User: A tryptophan sits on a strand of my target, a bacterial PadR family transcriptional regulator. I have a 71-residue minibinder for the surface around it.

Target sequence: MKCTKCACKGGYLEKFIQPTILKILFNEPRHGFYILSKLSESSVVDGNAPDPTGMYRMLKKMEAEGLLKSEWDKNNYSQPRRVYSITDEGRECLKEWSVTLDSYSKKINALSKEISELFKE

Starting binder: DEELRKMALKYYNKAQKVLEKYEKTGELSDKELDILEAIMEILYEIRKQGFDPGGAYEKASKKIQKVLKAQ

Predicted complex (target, then binder):
């Protein structure tokens, strides 16, 4: 047994983190912790929450790519917190993701069936 | 939320180690800066829910903010 955190055990689905973040931010800006919380609840993660540091690194990468923007949100009496917003470019990227995810779904289903046929008695 | 409390304690302890290294070396990697930013957010959320044993999370958050400003 060598696959305690390998892909065959349903490890990290990094490809799906970006579109999930864009979905979370689609309607209004959110603090980083809200994004982390909602990402952890996502069906694509299935209870395997991403490492918070990894999530913040992804947010920085997405901002550098123009998909998000962020600013400090000061309030009357506390530490400033970073607020993330989806950009127009991010919205277009999410639209493309909807097409891509549909394609992935079909390919994954086909591969799953091919593999299952190998184990039929 | 018990999951948030567990996360806060884990990341509080991790923050102390990063801060101790910084006090000794004067340097933080980009990864360590990302860690401190994430930890500050987690500690803010748990404190907002009224959980801050002995004010330790507030103290840690203030130290982290001071370190991040110095970068």
């Amino acid at each position: 047994m060598k696959c305690t955190k390998c892909a065959c055990k349903g490890g990290y689905l990094e490809k799906f983190i970006q579109p999930t973040i864009l979905k979370i931010l689609f309607n209004e800006p959110r603090h980083g912790f809200y994004i982390l919380s909602k990402l952890s609840e996502s069906s694509v993660v299935d209870g395997n929450a991403p490492d918070p540091t990894g999530m913040y690194r992804m947010l920085k990468k997405m901002e550098a790519e123009g998909l998000l923007k962020s600013e400090w949100d000061k309030n009357n009496y506390s530490q400033p917190r970073r607020v993330y917003s989806i950009t127009d470019e991010g919205r277009e990227c999410l639209k493309e993701w909807s097409v891509t995810l549909d394609s992935y779904s079909k390919k994954i289903n086909a591969l799953s069936k091919e593999i299952s046929e190998l184990f039929k008695e | 939320d018990e999951e948030l409390r567990k996360m806060a304690l884990k990341y509080y302890n991790k923050a102390q180690k990063v801060l101790e290294k910084y006090e000794k070396t004067g340097e933080l990697s980009d990864k360590e800066l990302d860690i401190l930013e994430a930890i500050m957010e987690i500690l803010y959320e748990i404190r907002k829910q009224g959980f801050d044993p002995g004010g330790a999370y507030e103290k840690a958050s203030k130290k982290i903010q001071k370190v991040l400003k110095a970068q």

How are its mutants judged?

Model: Each is compared with the parent sequence, meaning the best binder so far. Every structure, gain, loss and tie here is computed rather than measured.

User: What does p.Glu45Asp with p.Arg47Tyr do to predicted binding?

Model: It weakens predicted binding. Both changes lie in the binder's second helix, shortening an acid and removing a positive charge. Neither parent nor mutant can be placed reliably on the target, so contacts offer no explanation.

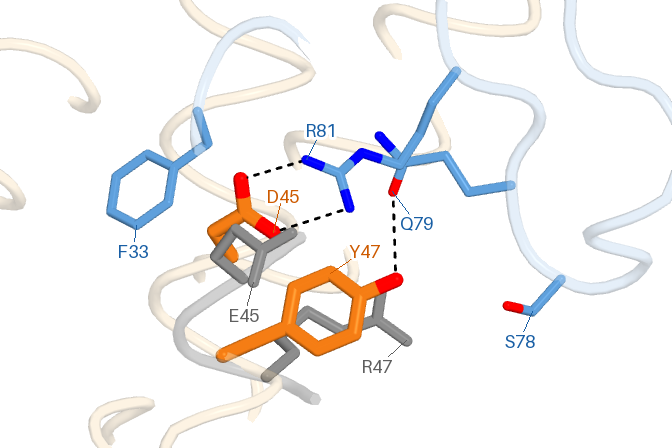
Binder changes p.Glu45Asp and p.Arg47Tyr near target Phe33, Gln79 and Arg81, with old side chains gray, new ones orange and target residues blue. The close-ups each come from a single predicted structure, whose polar contacts are dashed; the description keeps to bonds found in a majority of the models.

User: Does combining p.Met40Ser, p.Tyr44Asp and p.Glu45Met strengthen modelled binding?

Model: No, it is predicted to get weaker. These second-helix changes remove a ring and relocate a negative charge, but the docking stays uncertain and none can be blamed individually.

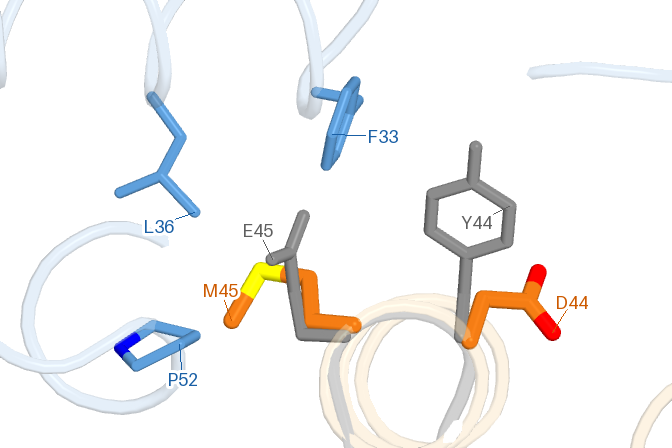
Changes p.Glu45Met and p.Tyr44Asp near target Phe33, Leu36 and Pro52, with the old binder overlaid on the new pose.

User: Any benefit from p.Tyr44Gln with p.Glu45Tyr?

Model: None, the pair is a predicted liability. It shifts a ring one position along the second helix and removes an acid, with no dependable model to show why that hurts.

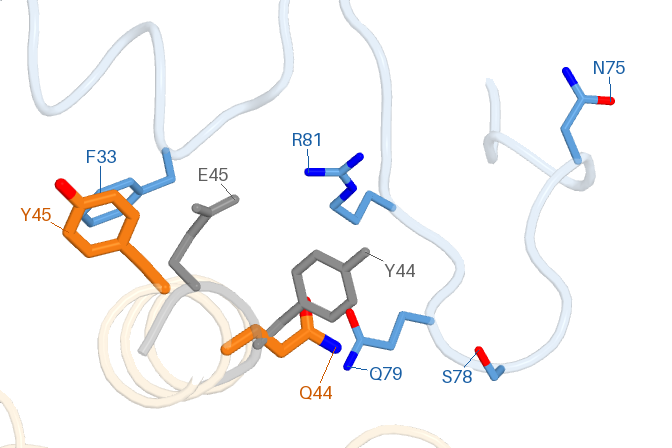
Changes p.Tyr44Gln and p.Glu45Tyr with target Phe33, Gln79 and Arg81.

User: If p.Leu4Tyr, p.Asp34Ala and p.Glu41Tyr are made, does predicted binding suffer?

Model: Yes, it is expected to suffer. The first helix gains a ring, while the second gains another and loses two acids. The placement is unresolved, and the three effects cannot be separated.

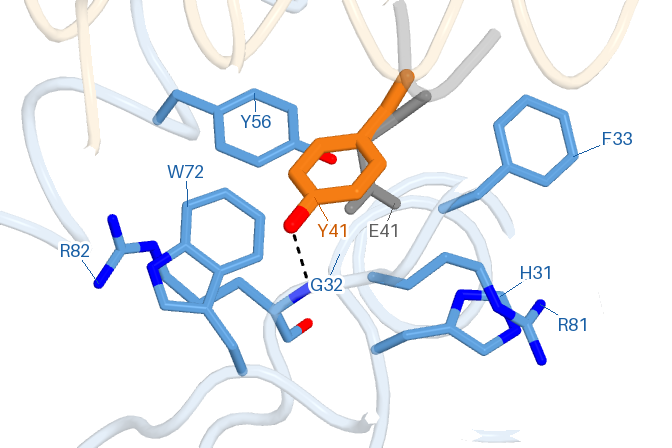
Change p.Glu41Tyr with target Phe33, Tyr56 and Arg81.

User: Evaluate p.Glu37Tyr with p.Ile42Gln against the parent sequence.

Model: This mutant probably underperforms it. On the second helix, an acid becomes aromatic and a hydrophobic residue becomes polar. There are no trustworthy contacts to interpret.

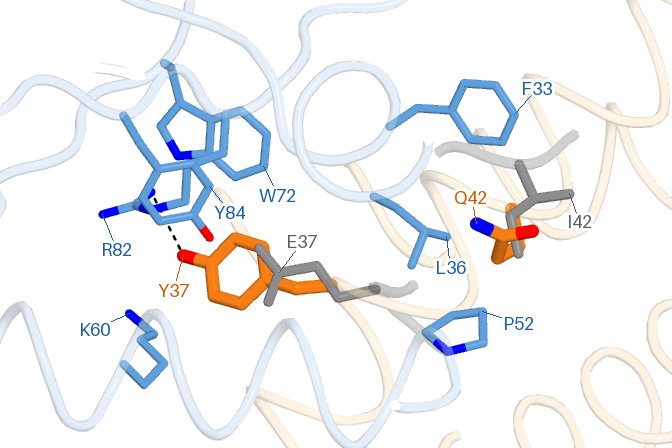
Changes p.Glu37Tyr and p.Ile42Gln with target Phe33, Lys60 and Arg82.

User: What does p.Glu41Tyr with p.Arg47Gln do?

Model: It weakens computed binding. The second helix loses a charge of each sign, and the docking again remains unsettled. Both mutants with binder Tyr41 fare worse, though neither isolates it.

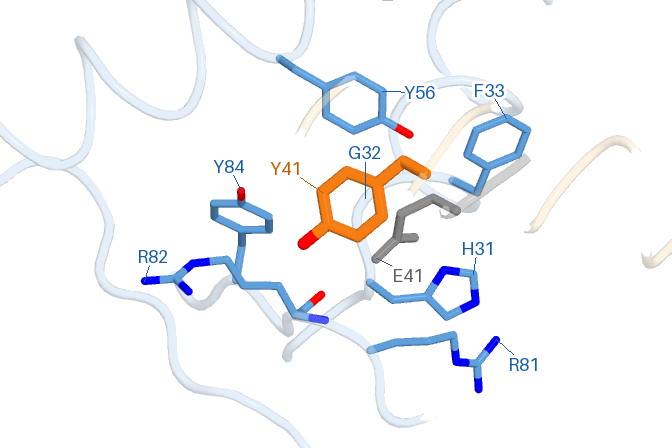
Change p.Glu41Tyr with target Tyr56, Arg81 and Arg82.

User: Does p.Met40Ser alone strengthen predicted binding?

Model: No, it stays about the same in the prediction. This mutant does adopt a credible pose, with its small, polar Ser40 hydrogen bonding to target Gln79 through side chain and backbone. That brings no clear advantage, so the starting binder remains the parent sequence.

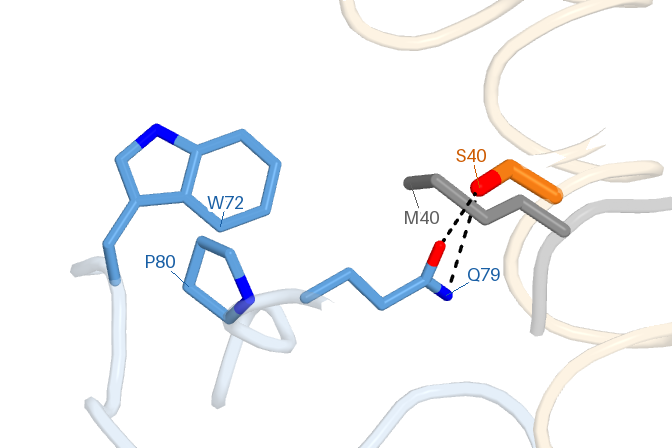
Change p.Met40Ser with target Trp72, Gln79 and Pro80.

User: Any benefit from p.Lys69Met?

Model: Yes, a predicted benefit. Where the parent has no settled placement, this mutant rests Met69, on its third helix, against target Trp72, Lys74 and Pro80. Methionine plausibly suits those rings better and avoids putting a positive charge beside the target's lysine. This becomes the parent sequence.

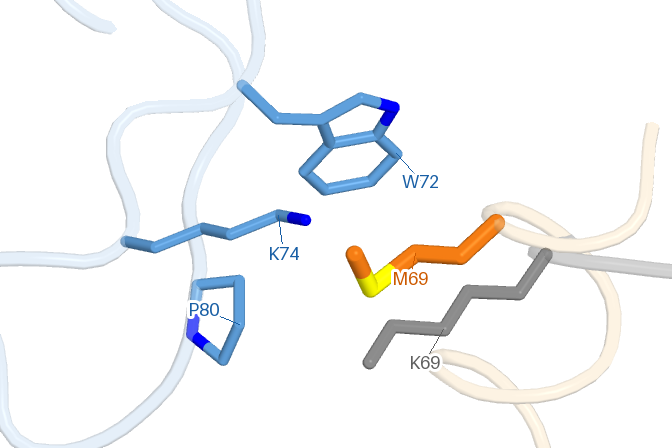
Change p.Lys69Met near target Trp72, Lys74 and Pro80, with the old binder overlaid on the new pose.

User: If p.Ile35Tyr is made, does modelled binding suffer?

Model: Yes, it is predicted to suffer. Both side chains touch target Thr53 from the second helix. Elsewhere, binder Glu37 gains a salt bridge to target Lys60, while binder Ser61 loses its hydrogen bond to target Gln79. The ring may be too bulky here, nudging the binder aside.

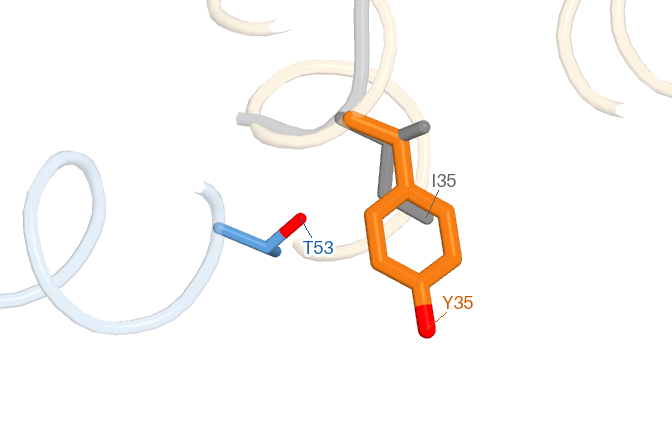
Change p.Ile35Tyr with target Thr53.

User: Evaluate p.Glu37Tyr with p.Glu45Asn against the parent sequence.

Model: It probably underperforms by a wide margin. In the parent, binder Glu37 lies against target Tyr56 and Arg82, forming a salt bridge with Arg82 and a hydrogen bond with Tyr84. Binder Glu45 touches target Phe33 and pairs with Arg81. The mutant no longer docks convincingly, suggesting that at least one of these acids anchors the helix to the target's arginines.

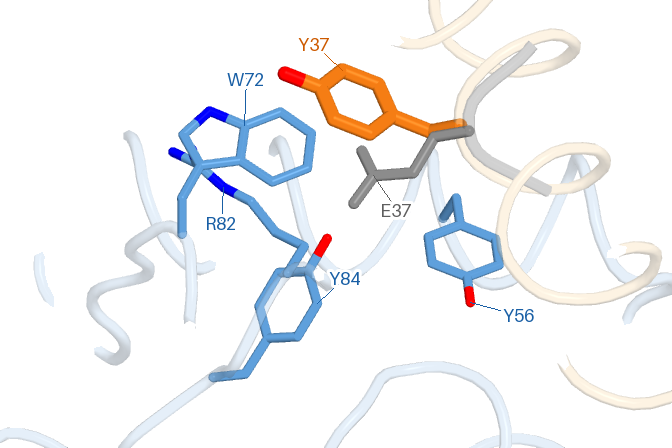
Change p.Glu37Tyr with target Tyr56, Arg82 and Tyr84.

User: What does p.Ile35Thr with p.Glu41Asp do?

Model: It strengthens predicted binding, and both changes carry forward. Binder Thr35 still touches target Thr53. The shorter Asp41 keeps glutamate's packing against target Tyr56 and salt bridge to Arg81, and adds a hydrogen bond to Tyr56. Binder Ile42 now reaches target Phe33, and target Lys60 switches partners from binder Asp34 to Glu37. A shorter acid may seat the helix better, but either change could be responsible.

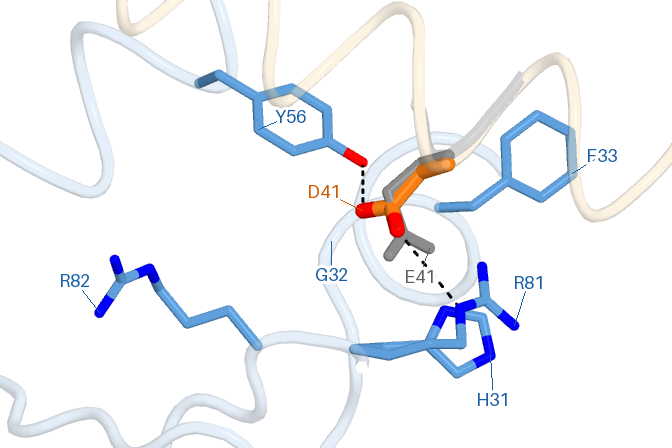
Change p.Glu41Asp with target Phe33, Tyr56 and Arg81.

User: Does combining p.Glu37Tyr, p.Glu45Asn and p.Leu68Ile strengthen modelled binding?

Model: No, it is predicted to get far weaker. The parent's Glu37 pairs with target Lys60 and Arg82, its Glu45 pairs with Arg81, and its third-helix Leu68 leans on target Trp72. The mutant has no reliable placement. Losing the acids is the likely cause, since those two changes also do heavy damage without p.Leu68Ile.

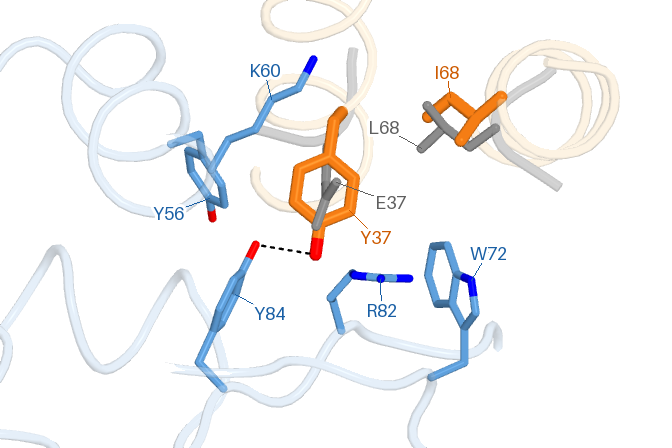
Changes p.Glu37Tyr and p.Leu68Ile with target Lys60, Trp72 and Arg82.

User: Any benefit from p.Tyr11Phe with p.Ala38Thr?

Model: None, it is a computed liability. First-helix Phe11 lacks the hydroxyl but still meets target Pro52. Second-helix Thr38 keeps alanine's contacts with target Thr53 and Tyr56 and adds Pro52, while binder Asp34 loses touch with target Arg57. Branched threonine may crowd a tight spot, although the missing hydroxyl could also matter.

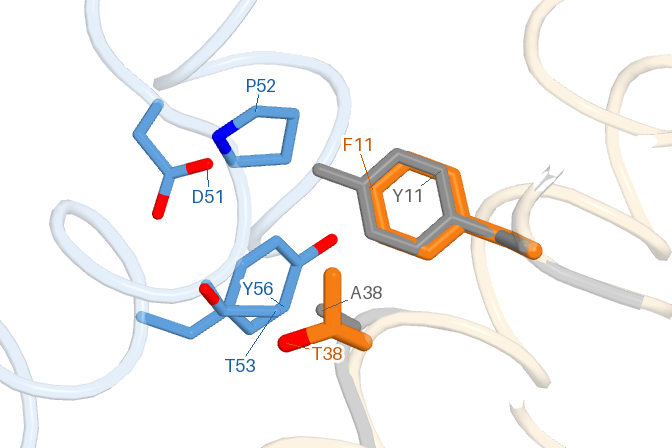
Changes p.Ala38Thr and p.Tyr11Phe with target Pro52, Thr53 and Tyr56.

User: If p.Asp34Ala is made alone, does predicted binding suffer?

Model: No, it is predicted to improve greatly, making this the parent sequence. Aspartate touches target Arg57, whereas alanine fits against both Tyr56 and Arg57. Binder Glu37 gains packing with target Tyr84, and binder Tyr44 hydrogen bonds to the backbone of target Ser78. In exchange, binder Leu4 leaves target Phe33, and Glu37 loses its salt bridge to target Arg82.

A small, helix-favoring residue probably allows close packing without burying a charge. The earlier, poorer mutant containing this change has a different parent and two other changes, which may mask the benefit.

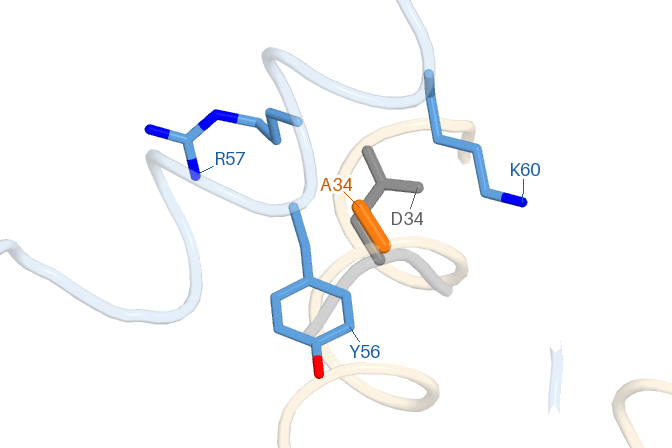
Change p.Asp34Ala with target Tyr56, Arg57 and Lys60.

User: Evaluate p.Ile39Ala, p.Met40Tyr and p.Lys62Asp together against the parent sequence.

Model: This mutant probably outperforms it, and all three changes are kept. Binder Met40 touches target Trp72, while Tyr40 spans Trp72, Gln79 and Pro80, hydrogen bonding to Gln79 and the Pro80 backbone. Binder position 39 makes no lasting contact either way, and third-helix Asp62 gives up lysine's glancing contact with target Gln79.

Binder Leu4 returns to target Phe33, and binder Tyr11 gains hydrogen bonds to target Thr53. Meanwhile, binder Thr35 stops packing against Thr53, and binder Glu37 loses its bonds to target Lys60 and Tyr84. Tyr40 is a plausible contributor, but no mutant isolates it.

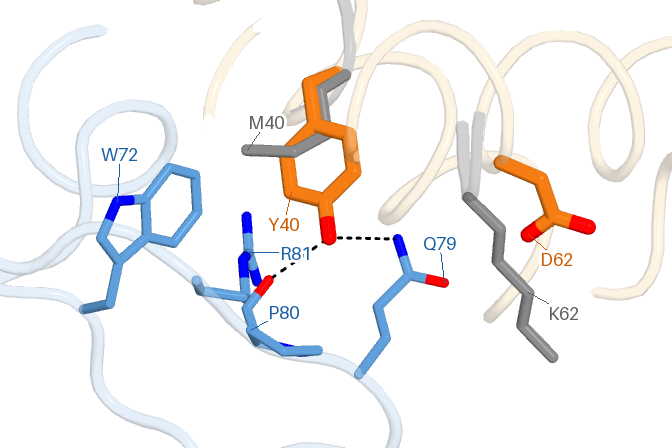
Changes p.Met40Tyr and p.Lys62Asp with target Trp72, Gln79 and Pro80.

User: What does p.Leu4Asn do?

Model: Nothing notable, as predicted binding holds steady. Leucine on the first helix touches target Phe33, and polar asparagine makes no persistent contact. That packing seems dispensable, perhaps because binder Ile42 and Glu45 also cover the ring. The parent sequence stays.

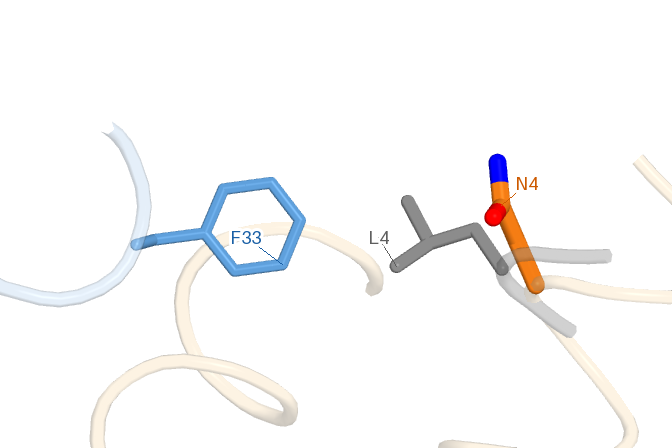
Change p.Leu4Asn with target Phe33.

User: Does p.Tyr44Gln alone strengthen modelled binding?

Model: No, the prediction is about the same, so tyrosine stays. Binder Tyr44 lies against target Tyr77, Gln79 and Arg81 and bonds to the Ser78 backbone. Glutamine keeps only Gln79 and Arg81, hydrogen bonding to Gln79. That target residue also trades hydrogen bonds with binder Tyr40 and Ser61 for ones with Asp62 and Gln65, which may offset the lost ring.

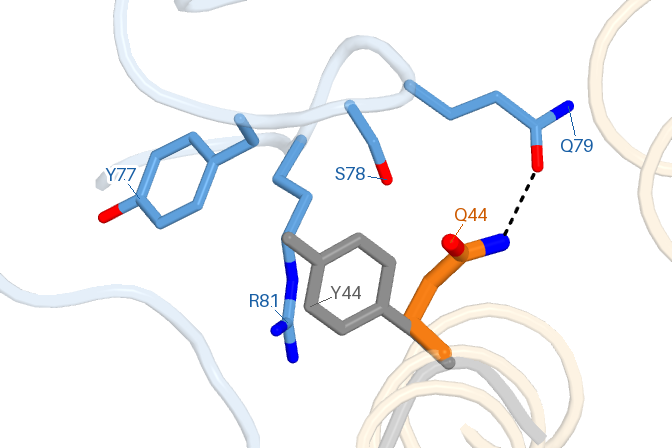
Change p.Tyr44Gln with target Tyr77, Ser78, Gln79 and Arg81.

User: Any benefit from p.Gln65Glu, p.Val67Ile and p.Leu68Ile together?

Model: No predicted benefit and no harm, so none is kept. Before and after these third-helix changes, position 65 touches target Pro80, position 68 touches target Trp72, and position 67 has no regular partner. Binder Glu37 loses packing with target Arg82, and binder Tyr40 and Tyr44 lose hydrogen bonds to target Gln79 and Ser78, respectively. The contacts do not explain why those losses are tolerated.

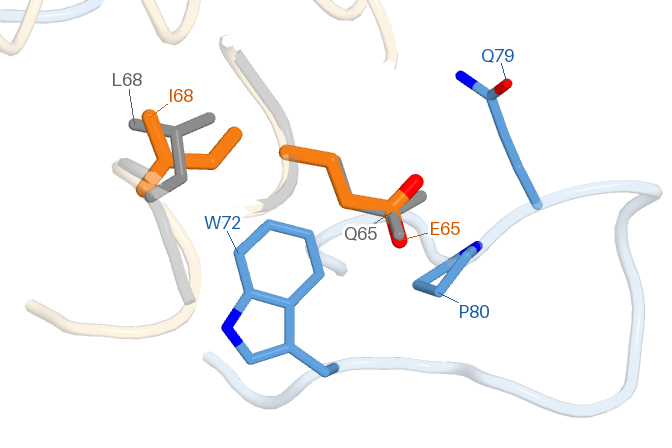
Changes p.Gln65Glu and p.Leu68Ile with target Trp72, Gln79 and Pro80.

User: Which binder ranks highest overall?

Model: The one carrying p.Asp34Ala, p.Ile35Thr, p.Ile39Ala, p.Met40Tyr, p.Glu41Asp, p.Lys62Asp and p.Lys69Met. It is predicted to bind far better than the starting binder, with a confidently modelled interface.

Its sequence is: DEELRKMALKYYNKAQKVLEKYEKTGELSDKELATLEAAYDILYEIRKQGFDPGGAYEKASDKIQKVLMAQ

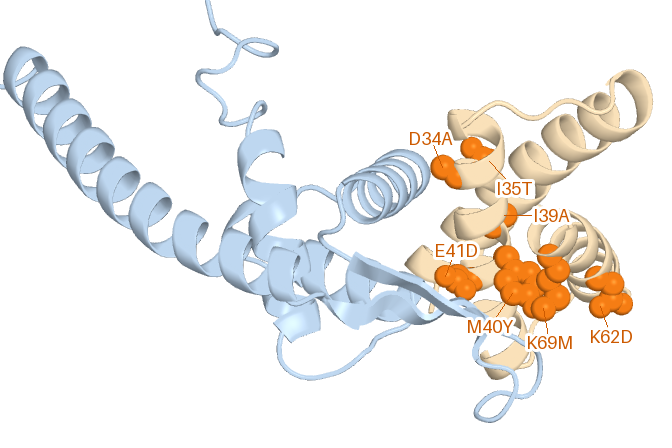
The whole final complex, with the target pale blue, the binder pale orange and side chains that differ from the start as orange spheres.

User: What does this target want from a binder?

Model: The predictions favor a second helix that offers acids to the target's arginines. In the final model, binder Glu37 pairs with target Arg82, and binder Asp41 and Glu45 with target Arg81. Facing the target helix that bears Thr53, Tyr56 and Arg57, they favor small side chains: most clearly alanine at binder position 34, with Thr35 and Ala38 supported only by combined changes.

Around target Trp72 and Pro80, they favor uncharged packing from binder Met69 and probably Tyr40, whose hydroxyl can also hydrogen bond. Binder positions 4, 44, 65, 67 and 68 appear more forgiving. The predictions argue against tyrosine at 35, lysine at 69, aspartate at 34, combining Phe11 with Thr38 and, especially, giving up the acids at 37 and 45 together.